# Mutating a nanobody against photoactive yellow protein

The target was bacterial photoactive yellow protein: MKLNGPLPFADPALGARLPAVSAGTLDELDYGVVEMDSAGVVLRYNRTESNFSGLNAEQVVGRHFFRDVAPCSNNRRVAQRYEQSALDETIDYVFSLRMKPTPVTLRMLKLATAPTMYLLVQWP

The starting nanobody, numbered sequentially along its chain, was: QVQLQESGGGLVQAGGSLRLSCAASGSIGDIVAMGWYRQAPGKQREFVAISTRSGNYYAGSVKGRFTISRDNAKNTVYLQMNSLEPEDTAVYYCNVRLYYSDYWGQGTQVTVSA

Here is the predicted structure of the unmutated complex.
């Protein structure tokens, strides 16, 4: 009998698993989760990301992530990568949300068969 | 507190259709999204469809066969399931998302016989 496993940041199947994960489970993850539609509009924003970014879900959901929420990521290294039909890339990056540049690891996920896409943020 | 009432499941032959309904009631704040998930025996729960303010989204396995819709006046989401296949057999769960929480229905069984 196979139990539902944990959701480690590097799980190769994470992009397929995240859509069915409850809000409570997303909030228990030790990394930030931003779910977006194909246009970049935020659909979900978990507690870990809120704690580190200082923005709550009510401020973020419904806004364009790269244009409006995190313009420091509106560039060829992050936002433009989502123009591909499929995406699973991990990079080191510096987020400049709010006030302070902070080194993070980003994992960018988009499955060709899925209607939504993800930015996962591993904070120091 | 939010209560979800699901209905419309049942037994149907392959090629048939069913329409699921899920009505939300109670202390309903701003509903951000309503959707459907399913869990077949021995498998993990999987995404089926979700209706958001920015649009409706479907898993690849059901796209073109299933249609999600909402009646916002009744806080009700529907799933029209056409061209059903035995692989669609599962318990179907309604999910309602608010900004800080989500709520799950108890599930309704859909069984598609060959």
């Amino acid at each position: 009998m196979k139990l539902n496993g944990p959701l480690p940041f590097a799980d190769p199947a994470l992009g397929a698993r995240l859509p069915a994960v409850s809000a409570g489970t997303l909030d228990e993850l030790d990394y930030g989760v931003v779910e977006m539609d194909s246009a970049g509009v935020v659909l979900r924003y978990n507690r870990t990301e809120s704690n580190f970014s200082g923005l709550n879900a009510e401020q973020v959901v419904g806004r364009h992530f790269f244009r409006d929420v995190a313009p420091c990521s509106n560039n060829r290294r992050v936002a433009q990568r989502y123009e591909q039909s499929a995406l699973d890339e991990t990079i080191d990056y510096v987020f400049s949300l709010r006030m302070k540049p902070t080194p993070v690891t980003l994992r960018m996920l988009k499955l060709a068969t899925a209607p939504t896409m993800y930015l996962l943020v591993q904070w120091p | 507190q939010v209560q979800l009432q699901e209905s419309g499941g049942g037994l149907v032959q392959a090629g048939g259709s069913l329409r699921l309904s899920c009505a939300a009631s109670g202390s309903i704040g701003d509903i951000v999204a309503m959707g459907w998930y399913r869990q077949a025996p021995g498998k993990q729960r999987e995404f089926v469809a979700i209706s958001t303010r920015s649009g409706n989204y479907y898993a690849g396995s059901v796209k073109g066969r299933f249609t999600i819709s909402r009646d916002n006046a009744k806080n009700t989401v529907y799933l029209q399931m056409n061209s059903l296949e035995p692989e669609d057999t599962a318990v179907y769960y309604c999910n309602v998302r608010l900004y800080y929480s989500d709520y799950w229905g108890q599930g309704t069984q859909v069984t598609v016989s060959a």

Every structure and binding effect described here was computed, not measured.

## Y99W

Were the binder to take on Y99W, the predicted result would be a large loss of binding against the template, meaning the best design so far, here the starting nanobody. In CDR3, Y99 had rested against target E58 and V61, whereas the variant could not be placed reliably. The indole may have been too bulky there.

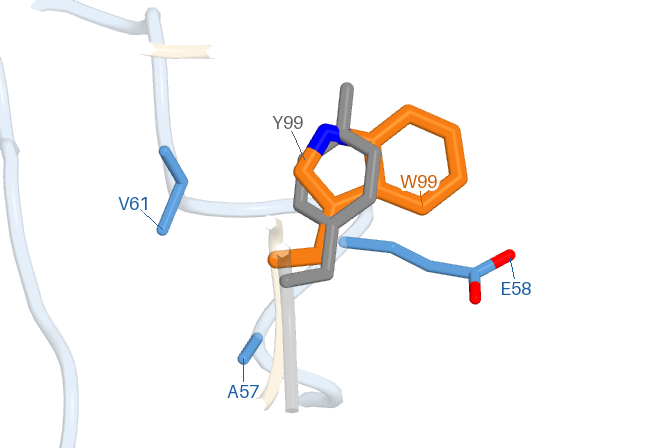
Y99W beside target A57, E58 and V61, with the old side chain gray, the new one orange and target residues blue. Here and below, any dashes link polar atoms that lie close in one sampled model; the text goes by what most predictions agree on, which may be fewer bonds.

## R97N+D102W

R97N+D102W was likely very detrimental to binding. In the template's CDR3, R97 formed a salt bridge with target E35, while D102 lay against target S22 and A23 and hydrogen-bonded to the A23 backbone. The variant lacked both charges and found no dependable binding mode, for which either mutation could have been responsible.

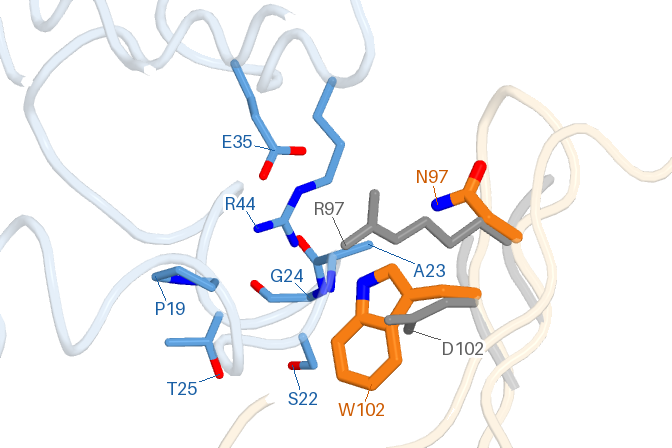
R97N+D102W overlaid on the template pose, near target S22, A23, E35 and R44.

## S54G+Y99F

With S54G+Y99F applied, predicted binding was reduced. Glycine removed the hydrogen bond from S54, in CDR2, to target D37. F99 kept the contacts with target E58 and V61 and also reached A57. Each mutation took away a hydroxyl, and their costs could not be separated.

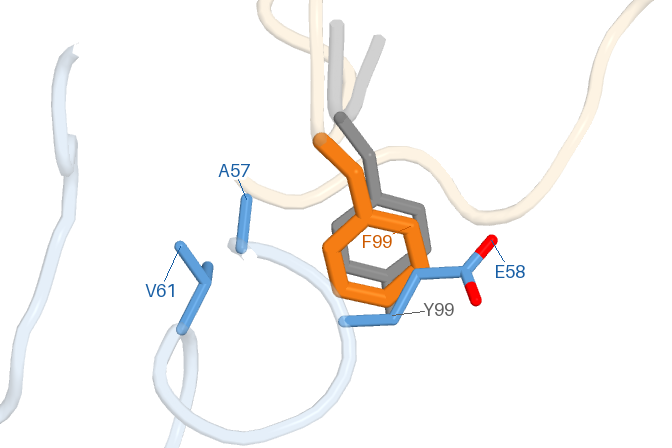
Y99F with target A57, E58 and V61.

## D102E

Once D102E was made, the modelled interaction was severely undermined, and no convincing complex remained. Glutamate kept the charge but added a methylene, which suggested that the hydrogen bond to the backbone of target A23 depended on the shorter reach of aspartate.

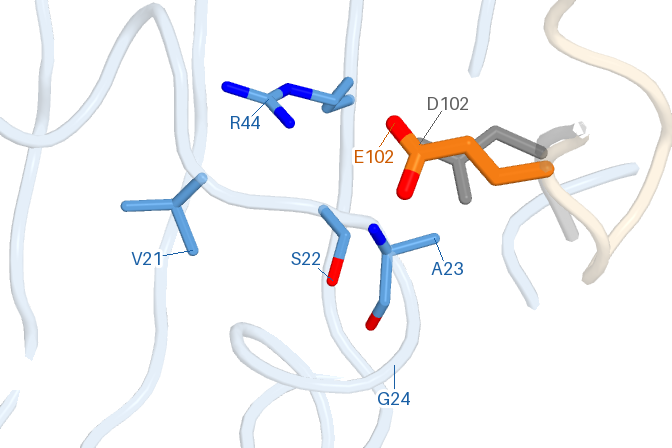
D102E overlaid on the template pose, near target S22, A23 and G24.

## Y99N

Upon Y99N, the complex was predicted to form far less readily, and its geometry became uncertain. Small, polar asparagine probably could not replace the nonpolar surface that tyrosine had laid against target E58 and V61.

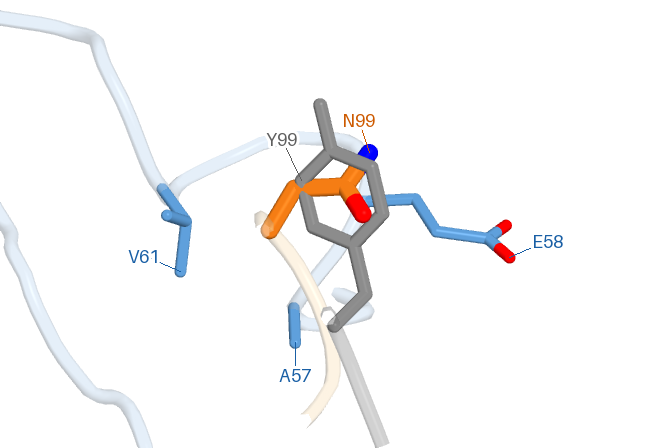
Y99N with target A57, E58 and V61.

## S54D

Giving the binder S54D resulted in a large computed loss of binding, with no trustworthy placement. Serine had hydrogen-bonded to target D37. Aspartate would normally be unable to donate that bond and would set one carboxylate beside another, so repulsion was a plausible cause.

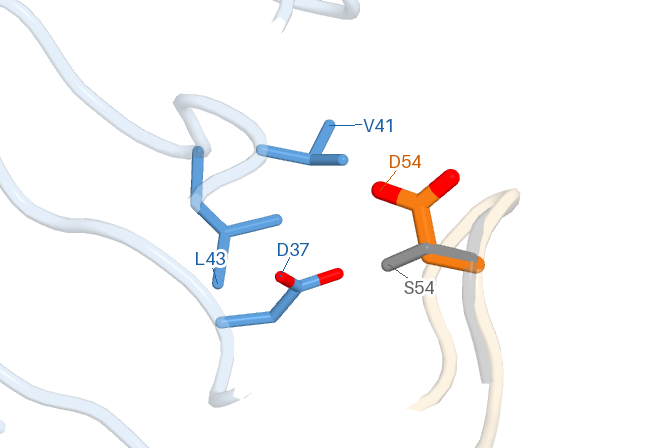
S54D overlaid on the template pose, near target D37, V41 and L43.

## N56T

Relative to the template, N56T in the binder's CDR2 was likely neutral for binding. Neither asparagine nor threonine engaged the target consistently. Binder Y99 picked up a contact with target A57 to no evident benefit, and the mutation was not kept.

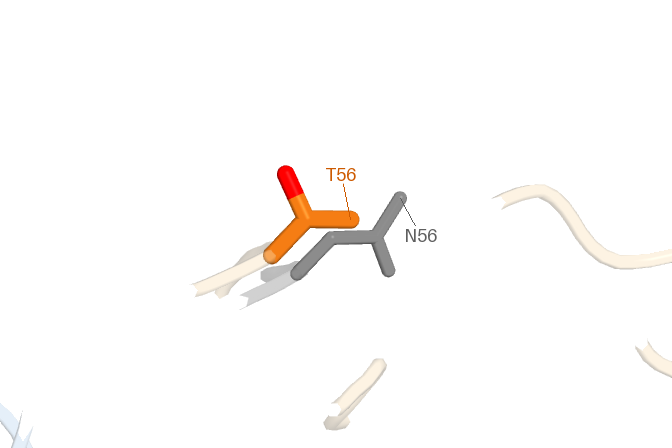
Binder N56T, with no target residue near enough to draw.

## Y100Q+D102F

With Y100Q+D102F applied to CDR3, expected binding fell sharply, and the variant had no well-defined pose. Y100 had covered target A57 and E58 and hydrogen-bonded to E58. Glutamine gave up that ring, while a phenylalanine side chain could not reproduce the bond from D102 to target A23. Either loss might have sufficed.

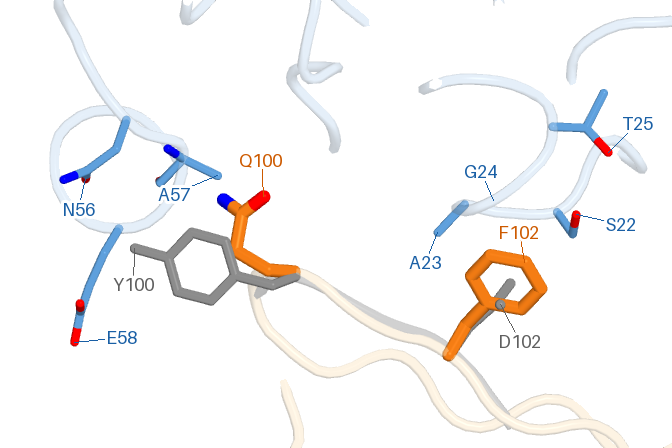
Y100Q+D102F overlaid on the template pose, near target S22, A23, A57 and E58.

## Y57R

Once Y57R was made, the predicted interaction was greatly weakened. In CDR2, Y57 had hydrogen-bonded to target D37 and leaned on both D37 and P115. Arginine could in principle pair with that aspartate, but no reliable complex emerged, perhaps because the fit of the ring against proline mattered more.

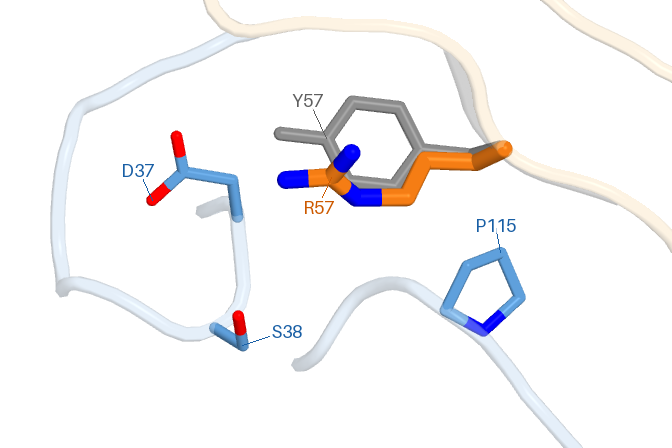
Y57R overlaid on the template pose, near target D37, S38 and P115.

## Y57R+R97H

Upon Y57R+R97H, the modelled complex formed much less readily and had no settled arrangement. Histidine, shorter and mostly neutral, was unlikely to preserve the salt bridge to target E35. However, losing the Y57 ring beside target D37 and P115 had already been very damaging alone, so the share of R97H was unknown.

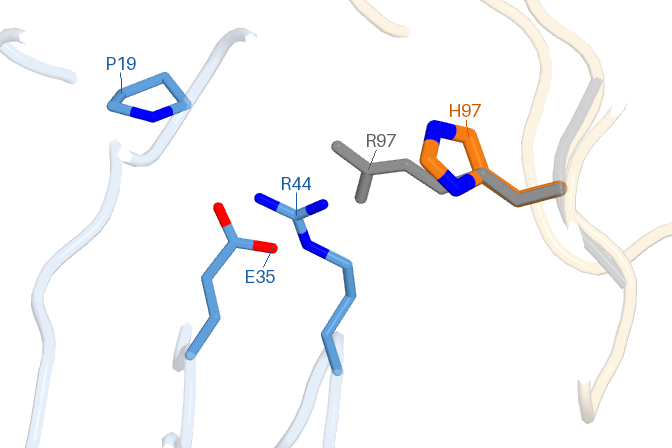
R97H overlaid on the template pose, near target P19, E35 and R44.

## R97E

Were the binder to adopt R97E, a large loss of binding would be expected. R97 had bridged to target E35 while lying against the like-charged target R44. Charge reversal might have suited R44, but the variant could not be positioned with confidence, suggesting that complementing E35 mattered more.

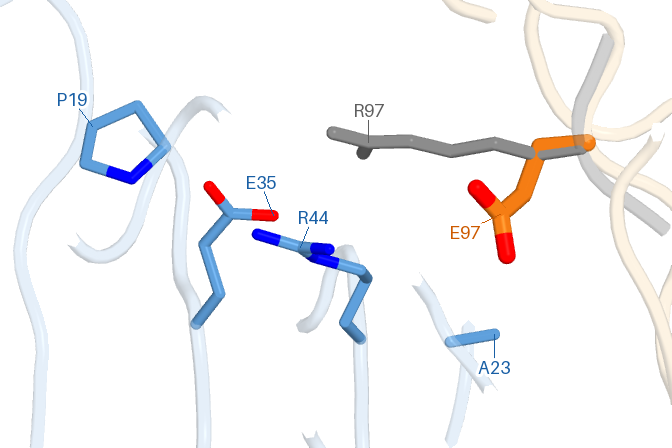
R97E overlaid on the template pose, near target E35 and R44.

## Y58W

Y58W was predicted to be neutral for binding and was not carried forward. This CDR2 tyrosine had only grazed target T113 and P115, and tryptophan merely brushed P115. At the rim of the interface, a larger ring apparently had little to gain or disturb.

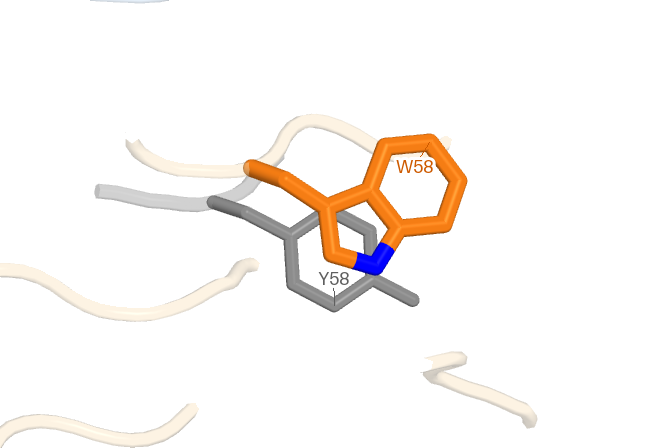
Y58W, with no target residue close enough to show.

## Y58L

With Y58L applied, predicted binding was enhanced, and this variant became the template. Leucine itself only skimmed target P115, but contacts changed elsewhere. Binder Y57 reached target L43, Y99 reached target A57, and Y100 hydrogen-bonded to the A57 backbone, while S54 lost its bond to target D37. The benefit therefore seemed indirect, possibly a resettling of the loops.

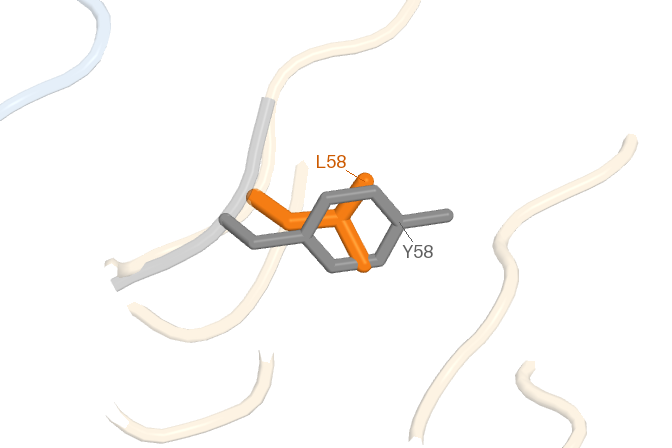
Y58L, with no target residue within drawing distance.

## S54T+Y99I

Once S54T+Y99I was made, the computed interaction was strengthened, and both mutations joined Y58L in the template. Where S54 had only skirted target D37, V41 and L43, T54 restored the hydrogen bond to D37 and sat against V41, as suits a hydroxyl paired with a methyl. I99 held target A57 and E58 but let go of V61.

The nanobody also shifted, bringing its V32 onto target L43 and V61 and its Y37 onto target P19. Binder Y57 lost its bond to target D37 and its contact with L43, and Y100 lost its bond to the target A57 backbone. Neither mutation was tried alone, so the gain belonged to the pair.

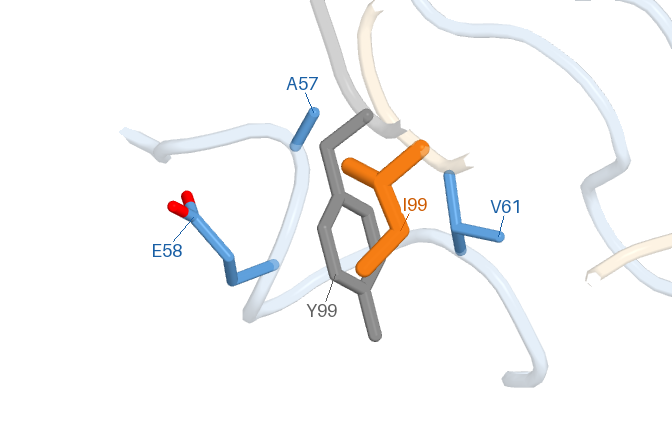
Y99I with target A57, E58 and V61.

## Y100L

Upon Y100L, the complex was predicted to form far less readily than with the new template. Leucine still touched target E58 but lost the hydrogen bond to it and the contact with A57. Binder V32, R45 and F47 also parted from target L43, M1 and T116, respectively, so the tyrosine may have helped seat the wider interface.

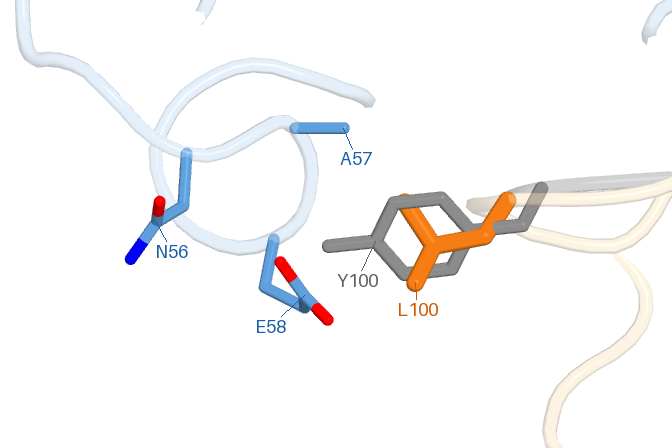
Y100L with target N56, A57 and E58.

## D102A

Introducing D102A brought a large predicted loss of binding and left no credible pose. Alanine lacked the carboxylate that had sat by target S22 and bonded to the A23 backbone. Together with D102E, this pointed to a need for both the polar group and its exact reach.

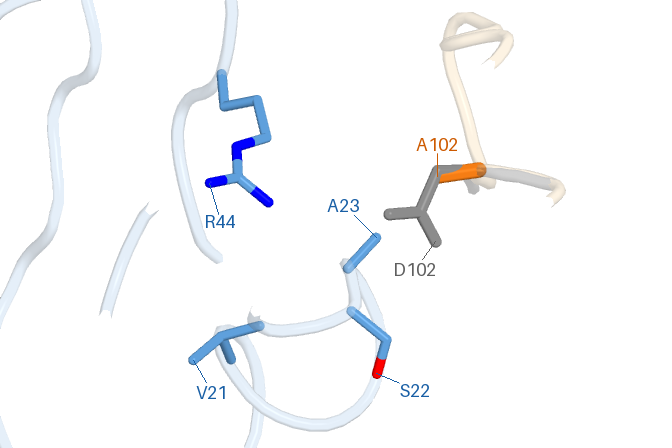
D102A overlaid on the template pose, near target V21, S22 and A23.

## R97D

R97D was likely highly detrimental to binding relative to the template. As with glutamate, the binding mode became uncertain, presumably because an acid had replaced the salt-bridge partner of target E35. A shorter acid offered no rescue.

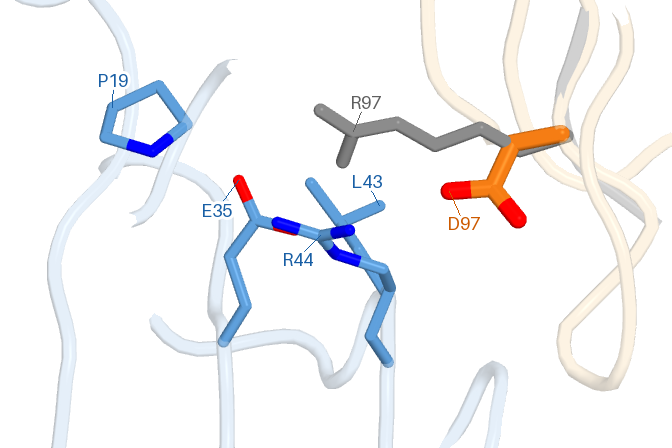
R97D overlaid on the template pose, near target E35, L43 and R44.

## L58R+Y100G

With L58R+Y100G applied, modelled binding was reduced, and the template stood. R58 lost leucine's glancing contact with target P115. G100 gave up target A57 and E58 and only brushed A23, although binder I99 regained target V61. Losing the tyrosine was the likelier cause, but it was not isolated, and the contacts did not clearly explain why this pair cost less than Y100L.

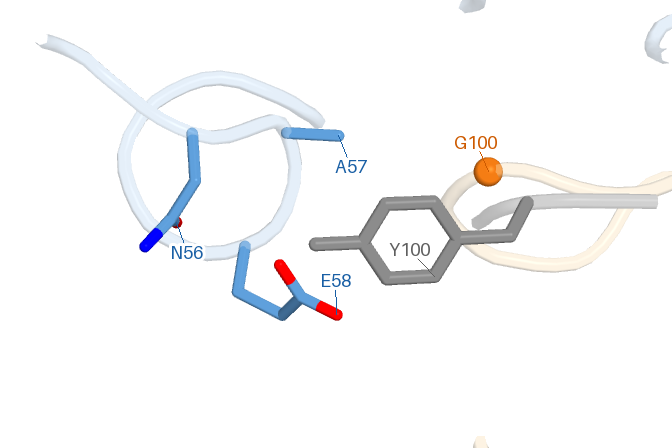
Y100G with target N56, A57 and E58.

## Y58L+S54T+Y99I and what the target wanted

The best design carried Y58L+S54T+Y99I and was predicted to bind far better than the starting nanobody: QVQLQESGGGLVQAGGSLRLSCAASGSIGDIVAMGWYRQAPGKQREFVAISTRTGNYLAGSVKGRFTISRDNAKNTVYLQMNSLEPEDTAVYYCNVRLIYSDYWGQGTQVTVSA

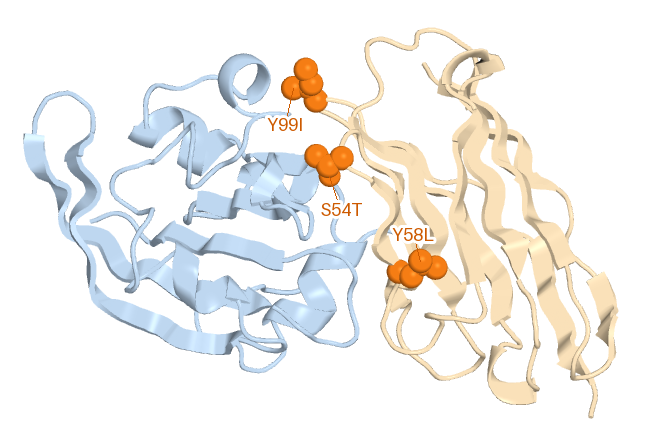
The final complex, with the target pale blue, the binder pale orange and the mutated side chains T54, L58 and I99 as orange spheres.

In CDR3, the predictions favored arginine at 97 for target E35, tyrosine at 100 for target A57 and E58, and aspartate at 102 for the backbone of target A23. In CDR2, they favored tyrosine at 57 against target D37, S38 and P115, and leucine over an aromatic ring at the peripheral position 58. Threonine at 54, beside target D37 and V41, was favored together with compact, nonpolar isoleucine at 99.

Other binder residues supported the modelled interface but were never varied. V32 and T52 lay against target L43, F47 and I50 against target P115 and T116, and framework Y37 and W104 against target A20.

The predictions argued against acids at binder positions 54 and 97, which faced target carboxylates, and against arginine at 57, tryptophan or asparagine at 99, and leucine at 100. They also disfavored every variant that replaced D102, even with glutamate.